The starting design is a nanobody directed at a BapA prefix-like domain-containing protein from Acinetobacter indicus.

Target sequence: MPNIAVTSKETQQLLLSADTNTVTLSENSVVKIDTAIEDVASITREGNAAIVNLKNGEKIVIESYFDDPLDSHHIVFDNGEQLYWAEFANAAGEILPTIKYHFIETIRVC

Starting nanobody: QVQLQESGGGLVQAGGSLRLSCAASGSLSSSNDVGWYRQAPGKQREFVAISVLEFRMYAGSVKGRFTISRDNAKNTVYLQMNSLEPEDTAVYYCNVRRGYTEYWGQGTQVTVSA

Backbone model:
């Protein structure tokens, strides 16, 4: 099971860091998953959950991802060297035909 | 409602720099996603950069050359574009996301000549 870290966008505080395959979101958050993007087969939606389907057949379930239209959650993948943001759904919560991965720079602006 | 107005576009030689600005009509907060997209003639609109929390997210084609920043006191988002290439020629759009709602600017033309 990968490490999953959930950070609140409202408070900037870490809400959860655990080795798990399931998390439930309570507020607008960034979800960082310690998994390489090469290991991700797809990201799908089941009800209001986002499901990260891995190529090895494992699933990571992010409950309540689509529950609140006032939330703009993000999924970020960490391979230990580089972070990637996954663009997988539009603003309406509809899954895109392909996942677009974007590089993340964590340098703070002064 | 949020209204966005881009400025700072123009014609520049390859290797040059431009700084785009996007003025927002409402207050920007740390929980708002602010970003830049671009559309070249005959292509789909593509992601350039987005600011989320302390993260600055970039398309691979612009990483190391472009820098997104924001000044919440001025309600303004910036894109510093360095080492410009002809392939960067496009209309650049500012984007702000507040929950499920997206706001787009009218766009500013950037043209990079060889």
């Amino acid at each position: 099971m990968p490490n999953i870290a959930v950070t609140s966008k409202e408070t900037q505080q870490l809400l959860l860091s655990a080795d798990t395959n399931t998390v439930t979101l309570s507020e607008n958050s960034v979800v960082k998953i310690d998994t390489a993007i090469e290991d991700v087969a797809s990201i799908t939606r089941e009800g209001n959950a986002a499901i990260v389907n891995l190529k090895n057949g494992e699933k990571i379930v992010i409950e309540s991802y689509f529950d609140d239209p006032l939330d703009s959650h993000h999924i970020v993948f960490d391979n230990g060297e580089q972070l990637y943001w996954a663009e997988f759904a539009n603003a309406a919560g509809e899954i895109l035909p392909t996942i677009k991965y974007h590089f993340i720079e964590t340098i703070r602006v002064c | 409602q949020v209204q966005l107005q881009e400025s700072g576009g123009g014609l520049v030689q390859a290797g040059g720099s431009l700084r785009l600005s996007c003025a927002a009509s409402g207050s920007l907060s740390s929980s708002n996603d602010v970003g830049w997209y671009r559309q070249a003639p005959g292509k789909q609109r593509e992601f350039v950069a987005i600011s989320v929390l302390e993260f600055r997210m970039y398309a691979g084609s612009v990483k190391g050359r472009f820098t997104i920043s924001r000044d919440n006191a001025k309600n303004t988002v910036y894109l510093q574009m360095n080492s410009l290439e002809p392939e960067d020629t496009a209309v650049y759009y500012c984007n702000v996301r507040r929950g499920y709602t997206e706001y787009w600017g009218q766009g500013t033309q950037v043209t990079v000549s060889a």

Residues are numbered sequentially along each chain, not by an antibody scheme. Every structure and every shift in binding described here is computed rather than measured.

The binder leans mainly on CDR2, whose backbone hydrogen-bonds to the target strand carrying Phe103 and Glu105, while its side chains cover target residues including Val30, Leu83, Trp85 and Ile104. CDR1 meets the target's Lys9 and His74, CDR3 reaches its loops at Pro69, Ser72 and Ala91, and framework residues Phe47 and Lys63 add contacts. Each round tests a change on the incumbent, the best design so far.

## Round 1: p.Met57Leu

The binder's Met57, in CDR2, rests against the target's Trp85 and Ile104. With p.Met57Leu present, the binder's hold is predicted to loosen. The variant has no reliable pose. Leucine is also hydrophobic, so its shape may be at fault. The starting design remains the incumbent.

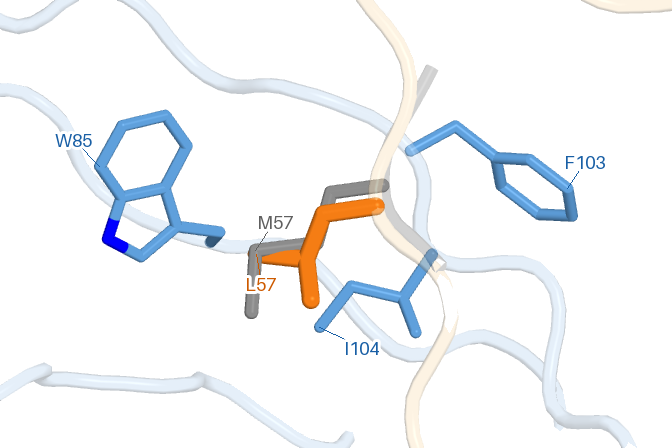
The p.Met57Leu change beside target Trp85, Phe103 and Ile104, with the old side chain gray, the new one orange and target residues blue. These views use one predicted model apiece and draw its polar contacts as dashes; the description keeps to bonds found in a majority of the models.

## Round 2: p.Asp33Ser

In CDR1, Asp33 forms a salt bridge with the target's Lys9 and a hydrogen bond to its His74. The change to serine likely makes a looser binder than the incumbent, as modelled. Its placement is uncertain, but a short, neutral side chain cannot keep the salt bridge, which may explain the loss.

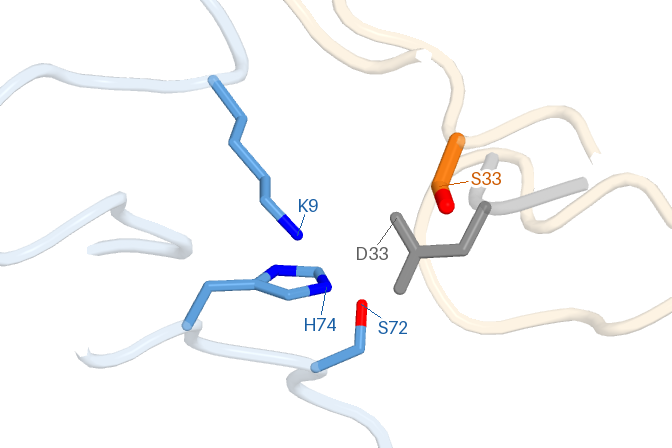
The p.Asp33Ser change with target Lys9, Ser72 and His74.

## Round 3: p.Val52Tyr

Val52 of CDR2 nestles against the target's Lys9 and His74. The computed call for p.Val52Tyr is that binding is down. No dependable pose emerges; a large aromatic ring may simply not fit where valine sits.

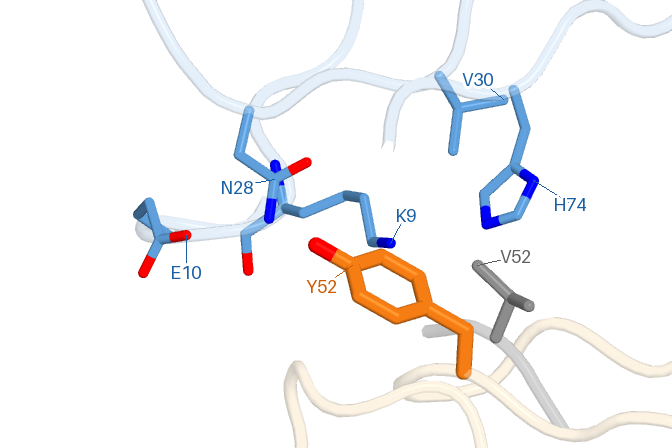
The p.Val52Tyr variant laid onto the earlier pose, with target Lys9, Glu10, Asn28, Val30 and His74.

## Round 4: p.Arg56Tyr

Arg56 of CDR2 makes a backbone-to-backbone hydrogen bond with the target's Glu105. Once tyrosine replaces it, the binder's grip is expected to slacken. The complex cannot be modelled with confidence, and the old contact offers no explanation, since tyrosine has the same backbone groups.

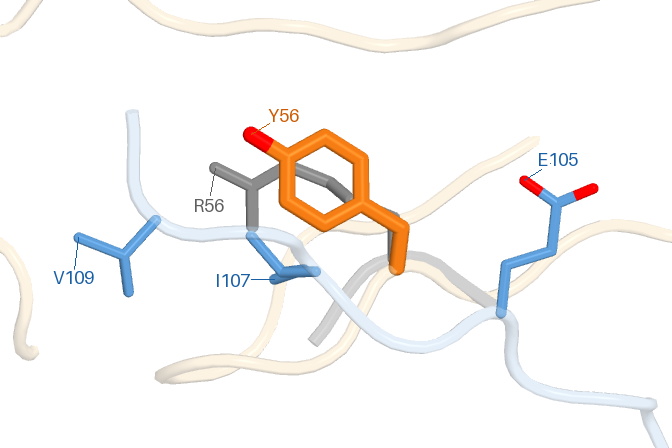
The p.Arg56Tyr change with target Glu105, Ile107 and Val109.

## Round 5: p.Asp33Leu

The binder's Asp33, partner to target Lys9 and His74, now becomes leucine. This likely yields a weaker binder than the incumbent, according to the prediction. The pose is unresolved, but leucine offers neither charge nor side-chain hydrogen bonding, a plausible mismatch for these polar neighbours.

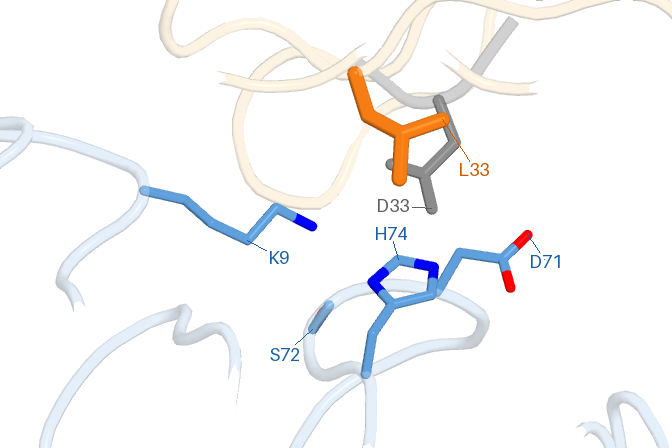
The p.Asp33Leu change with target Lys9, Asp71, Ser72 and His74.

## Round 6: p.Asp33Gln

Glutamine is next to replace Asp33 opposite the target's Lys9 and His74. Here the call is that predicted binding falls, again without a trustworthy pose. Serine, leucine and glutamine differ in size and polarity but all lack a negative charge, which suggests that the salt bridge matters. Aspartate stays.

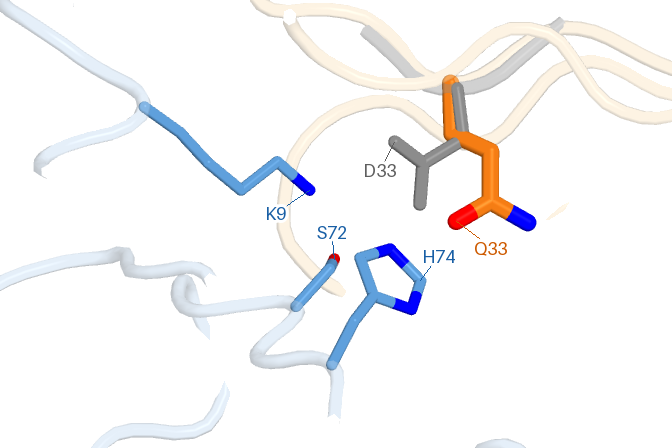
The p.Asp33Gln variant laid onto the earlier pose, with target Lys9, Ser72 and His74.

## Round 7: p.Phe55His

Phe55 of CDR2 lies across the target's Val30, Leu83, Ile104 and Thr106. With p.Phe55His in place, the predicted hold loosens sharply. No convincing arrangement is found. Histidine keeps a ring but is smaller and more polar, and probably suits this largely hydrophobic patch poorly.

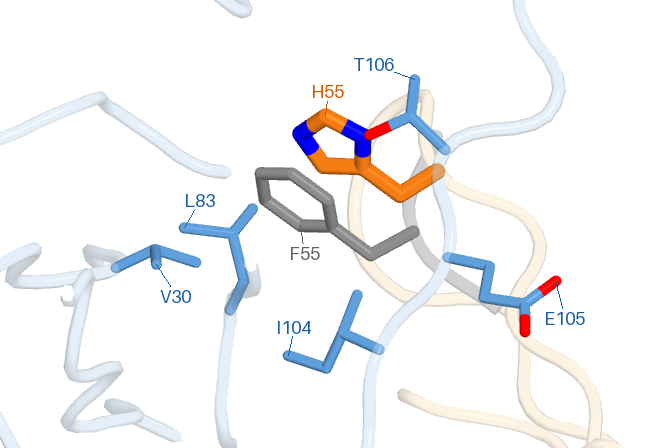
The p.Phe55His change with target Val30, Leu83, Ile104, Glu105 and Thr106.

## Round 8: p.Tyr58Trp

Tyr58 of CDR2 pairs its backbone with that of target Phe103 and leans on Glu105. Tryptophan is expected to make a looser binder than the incumbent. Its contacts cannot be assigned reliably, though the larger ring might disturb the backbone pairing. The starting design still stands.

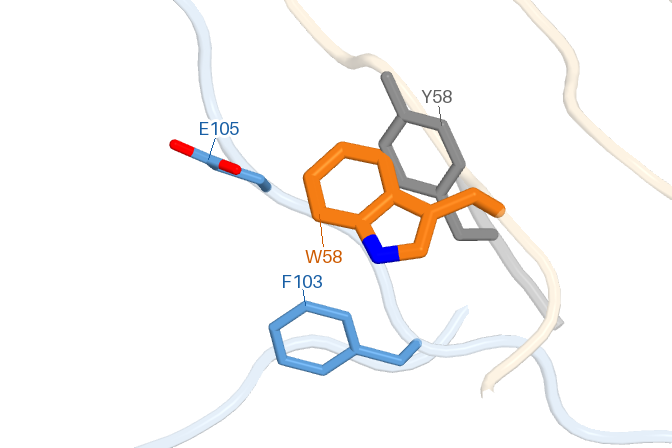
The p.Tyr58Trp change with target Phe103 and Glu105.

## Round 9: p.Tyr100Pro

In CDR3, Tyr100 rests on the target's Pro69 and shares a backbone hydrogen bond with it. The computed call for p.Tyr100Pro is that binding is up. Proline loses that bond and only grazes target Pro69 and Leu70, while the binder's Ser31 gains contact with target Glu10. The local contacts do not explain the gain; proline may stiffen the loop in a useful shape. This variant becomes the incumbent.

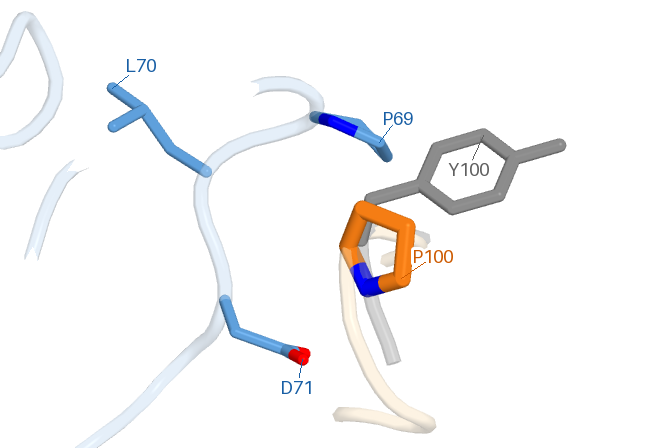
The p.Tyr100Pro change with target Pro69, Leu70 and Asp71, the old binder laid onto the new pose.

## Round 10: p.Gly99Asp

The neighbouring Gly99 of CDR3 only brushes the target's Asn28 and Ser72. When it becomes aspartate, the binder's hold is predicted to weaken greatly. Asp99 hydrogen-bonds to Asn28 but sits close to the target's Asp71. Repulsion between the acids probably outweighs the new bond, and losing glycine's flexibility may add to the cost.

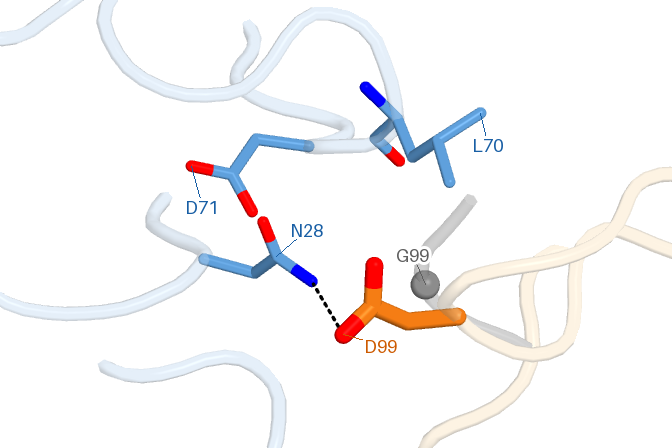
The p.Gly99Asp change with target Asn28, Leu70 and Asp71.

## Round 11: p.Arg56Leu

In the incumbent, Arg56 keeps its backbone bond to target Glu105 and also touches Ile107. Leucine likely makes a much looser binder, by the model's estimate. No credible pose is available to show why, and the result speaks only for leucine in this particular background.

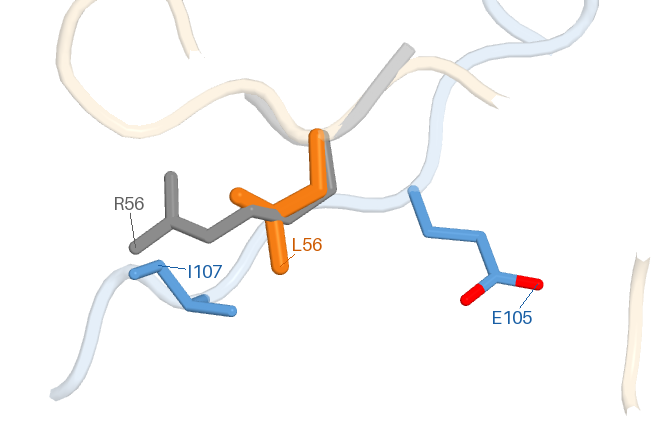
The p.Arg56Leu change with target Glu105 and Ile107.

## Round 12: p.Arg97Ala

Arg97 of CDR3 now lies against the target's Ser72. For p.Arg97Ala, the call is that predicted binding rises. Alanine scarcely reaches Ser72, but the binder's Gly99 forms a backbone hydrogen bond to it. Binder Asp33 also settles against target Lys9, and binder Glu54 against target Thr106. Removing a bulky side chain apparently lets the surfaces seat more closely. The change is kept alongside Pro100.

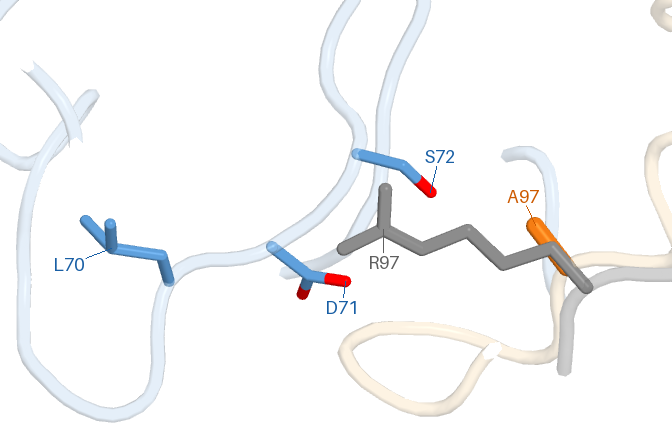
The p.Arg97Ala change with target Leu70, Asp71 and Ser72.

## Round 13: p.Arg56Phe

The binder's Arg56 still bonds to the backbone of target Glu105 and contacts Ile107. With phenylalanine there, the modelled grip slackens severely. The pose is too uncertain to interpret, although the similar direction for tyrosine suggests that aromatic rings fit this position badly.

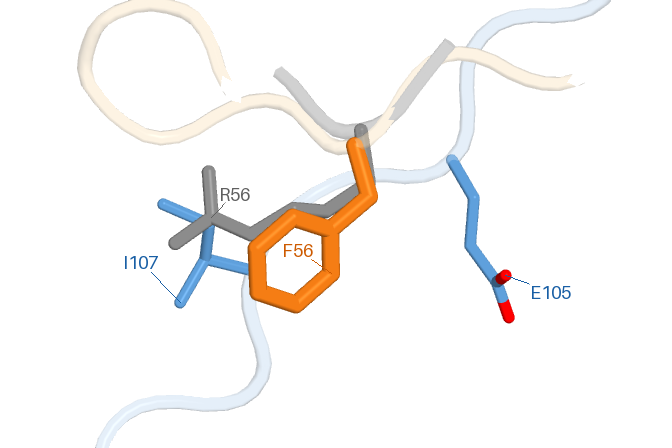
The p.Arg56Phe change with target Glu105 and Ile107.

## Round 14: p.Glu54Gln

Glu54 of CDR2 touches the target's Thr106 and makes a backbone hydrogen bond with its Ile107. Glutamine is predicted to give a looser binder than the incumbent. The backbone bond survives, but the Thr106 contact goes. Charge may also count, since Glu54 forms a salt bridge with target Arg108 in the starting design.

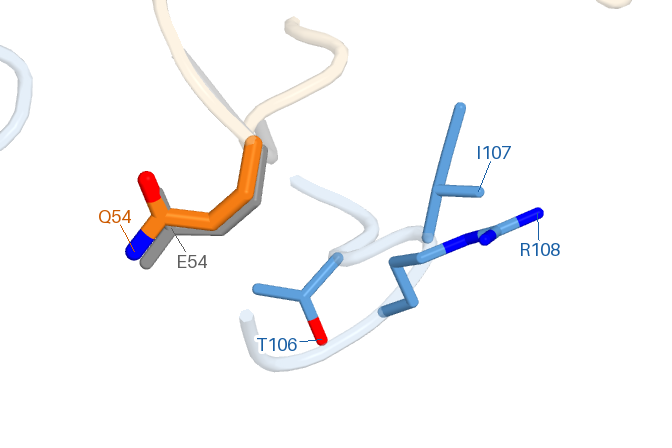
The p.Glu54Gln change with target Thr106, Ile107 and Arg108.

## Round 15: p.Ile50Glu

Ile50 of CDR2, initially against the target's Trp85, now makes only glancing contact with its His74. The computed call for p.Ile50Glu is that binding is up. Glutamate hydrogen-bonds to His74, so the gain plausibly comes from trading an underused hydrophobic side chain for a polar partner to the histidine. Glu50 joins Ala97 and Pro100 in the incumbent.

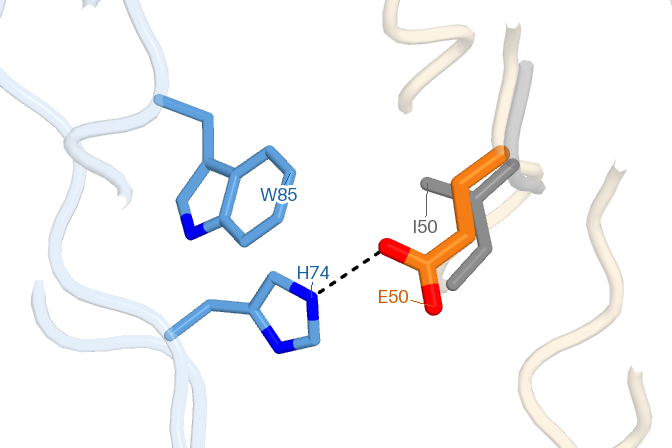
The p.Ile50Glu change with target His74 and Trp85.

## Round 16: p.Arg56Leu

Leucine is tried again at Arg56, which now lies along target Glu105 and Ile107 and retains its backbone bond to Glu105. With the change present, the binder's hold is expected to stay about the same. Leucine preserves all these interactions. The contrast with round 11 suggests that Ala97, Glu50 or both make the interface more tolerant. With no clear gain, arginine stays.

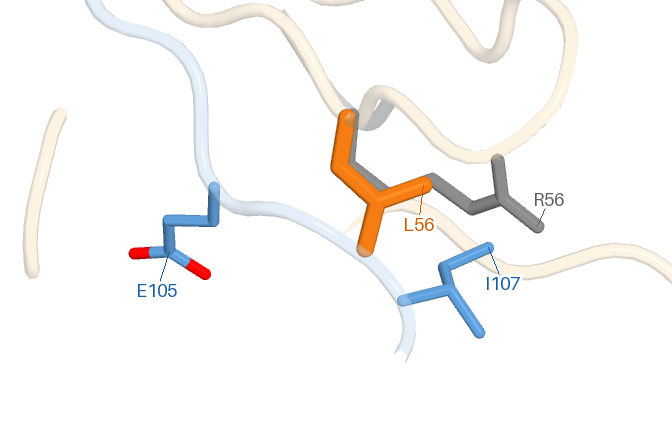
The p.Arg56Leu change with target Glu105 and Ile107.

## Round 17: p.Ser30Thr

Ser30 of CDR1 hydrogen-bonds to the target's Gln12. Threonine likely makes the binder neither tighter nor looser, as modelled. It keeps the bond and adds packing against Gln12. The binder's Ser31 trades its packing against target Glu10 for hydrogen bonds to the backbone of Lys9 and Glu10, and binder Arg98 gains a salt bridge to Glu10. These extra contacts bring no clear predicted benefit, and the incumbent is unchanged.

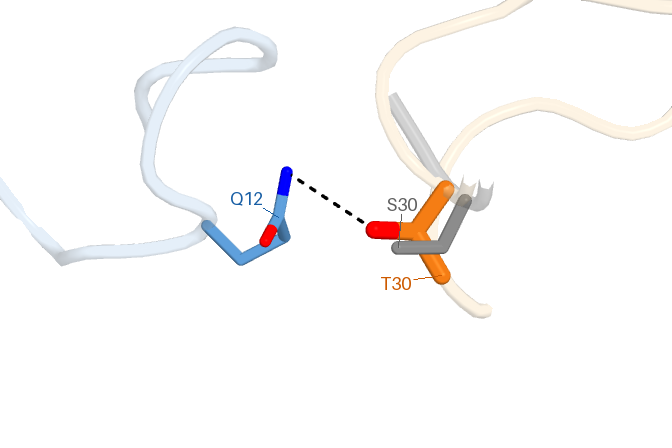
The p.Ser30Thr change with target Gln12.

## Round 18: p.Tyr58Arg

The binder's Tyr58 still pairs with the backbone of target Phe103 and rests against Glu105. For p.Tyr58Arg, the call is that predicted binding is down. Arginine keeps both interactions and adds a salt bridge to Glu105. However, binder Ser31 loses target Glu10, and binder Glu54 and Arg56 lose their links to target Ile107. The new charge pair seems to come at the expense of the wider fit, so tyrosine stays.

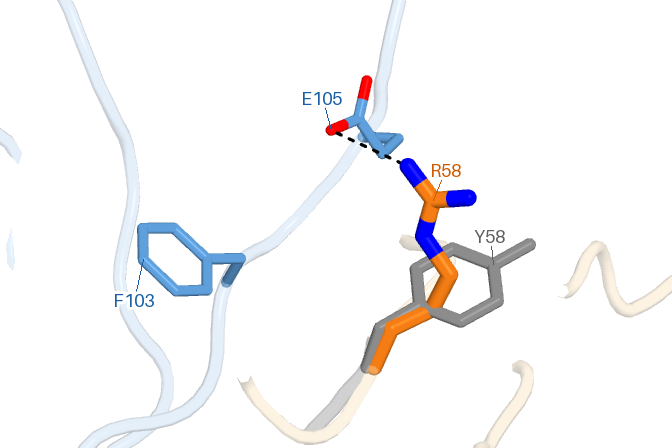
The p.Tyr58Arg change with target Phe103 and Glu105.

## Round 19: p.Met57Ile

The binder's Met57 now contacts the target's His74, Trp85 and Ile104. With p.Met57Ile present, the hold is predicted to tighten. Isoleucine keeps Trp85 and Ile104 and exchanges His74 for His102. Unlike leucine, it branches next to the backbone, which favors an extended strand and may improve the fit, although leucine was tested in a different background. The change is kept.

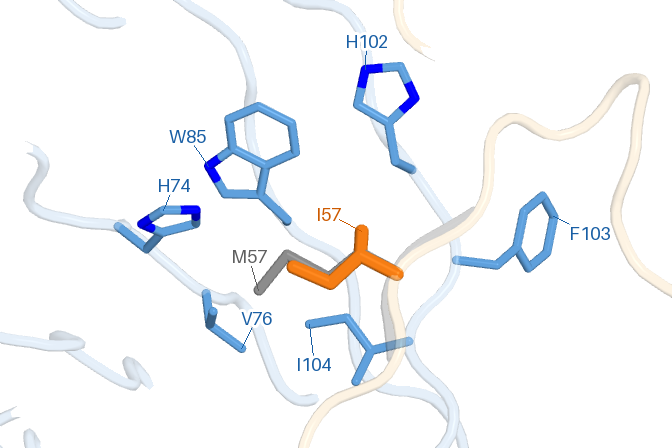
The p.Met57Ile change with target His74, Val76, Trp85, His102, Phe103 and Ile104.

## The design and its target

The best design overall carries p.Ile50Glu, p.Met57Ile, p.Arg97Ala and p.Tyr100Pro. It is predicted to bind far better than the start, with a confidently modelled interface.

Final nanobody: QVQLQESGGGLVQAGGSLRLSCAASGSLSSSNDVGWYRQAPGKQREFVAESVLEFRIYAGSVKGRFTISRDNAKNTVYLQMNSLEPEDTAVYYCNVARGPTEYWGQGTQVTVSA

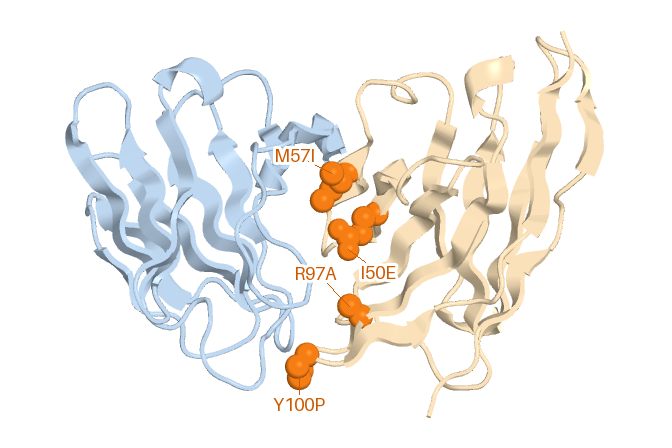
The whole final complex, with the target pale blue, the binder pale orange and side chains that differ from the start as orange spheres.

The predictions favor a binder whose CDR2 backbone, at positions 54, 56 and 58, pairs with the target's Ile107, Glu105 and Phe103. Hydrophobic side chains cover the adjacent surface: Phe55 over target Val30, Leu83 and Ile104, and Ile57 over target Trp85, His102 and Ile104. The polar side of the site favors acids, with binder Asp33 opposite target Lys9 and binder Glu50 opposite target His74, and a compact Val52 against both. Glutamate is preferred to glutamine at 54. In CDR3, alanine at 97, glycine at 99 and proline at 100 suit the target loop from Pro69 to Ser72.

The predictions disfavor losing the charge at binder position 33, a polar ring at 55, aromatics at 52 or 56, tryptophan or arginine at 58, and an acid at 99 near the target's Asp71. Leucine at 56 is tolerated only in a later background, so a substitution is best judged within the whole interface that receives it.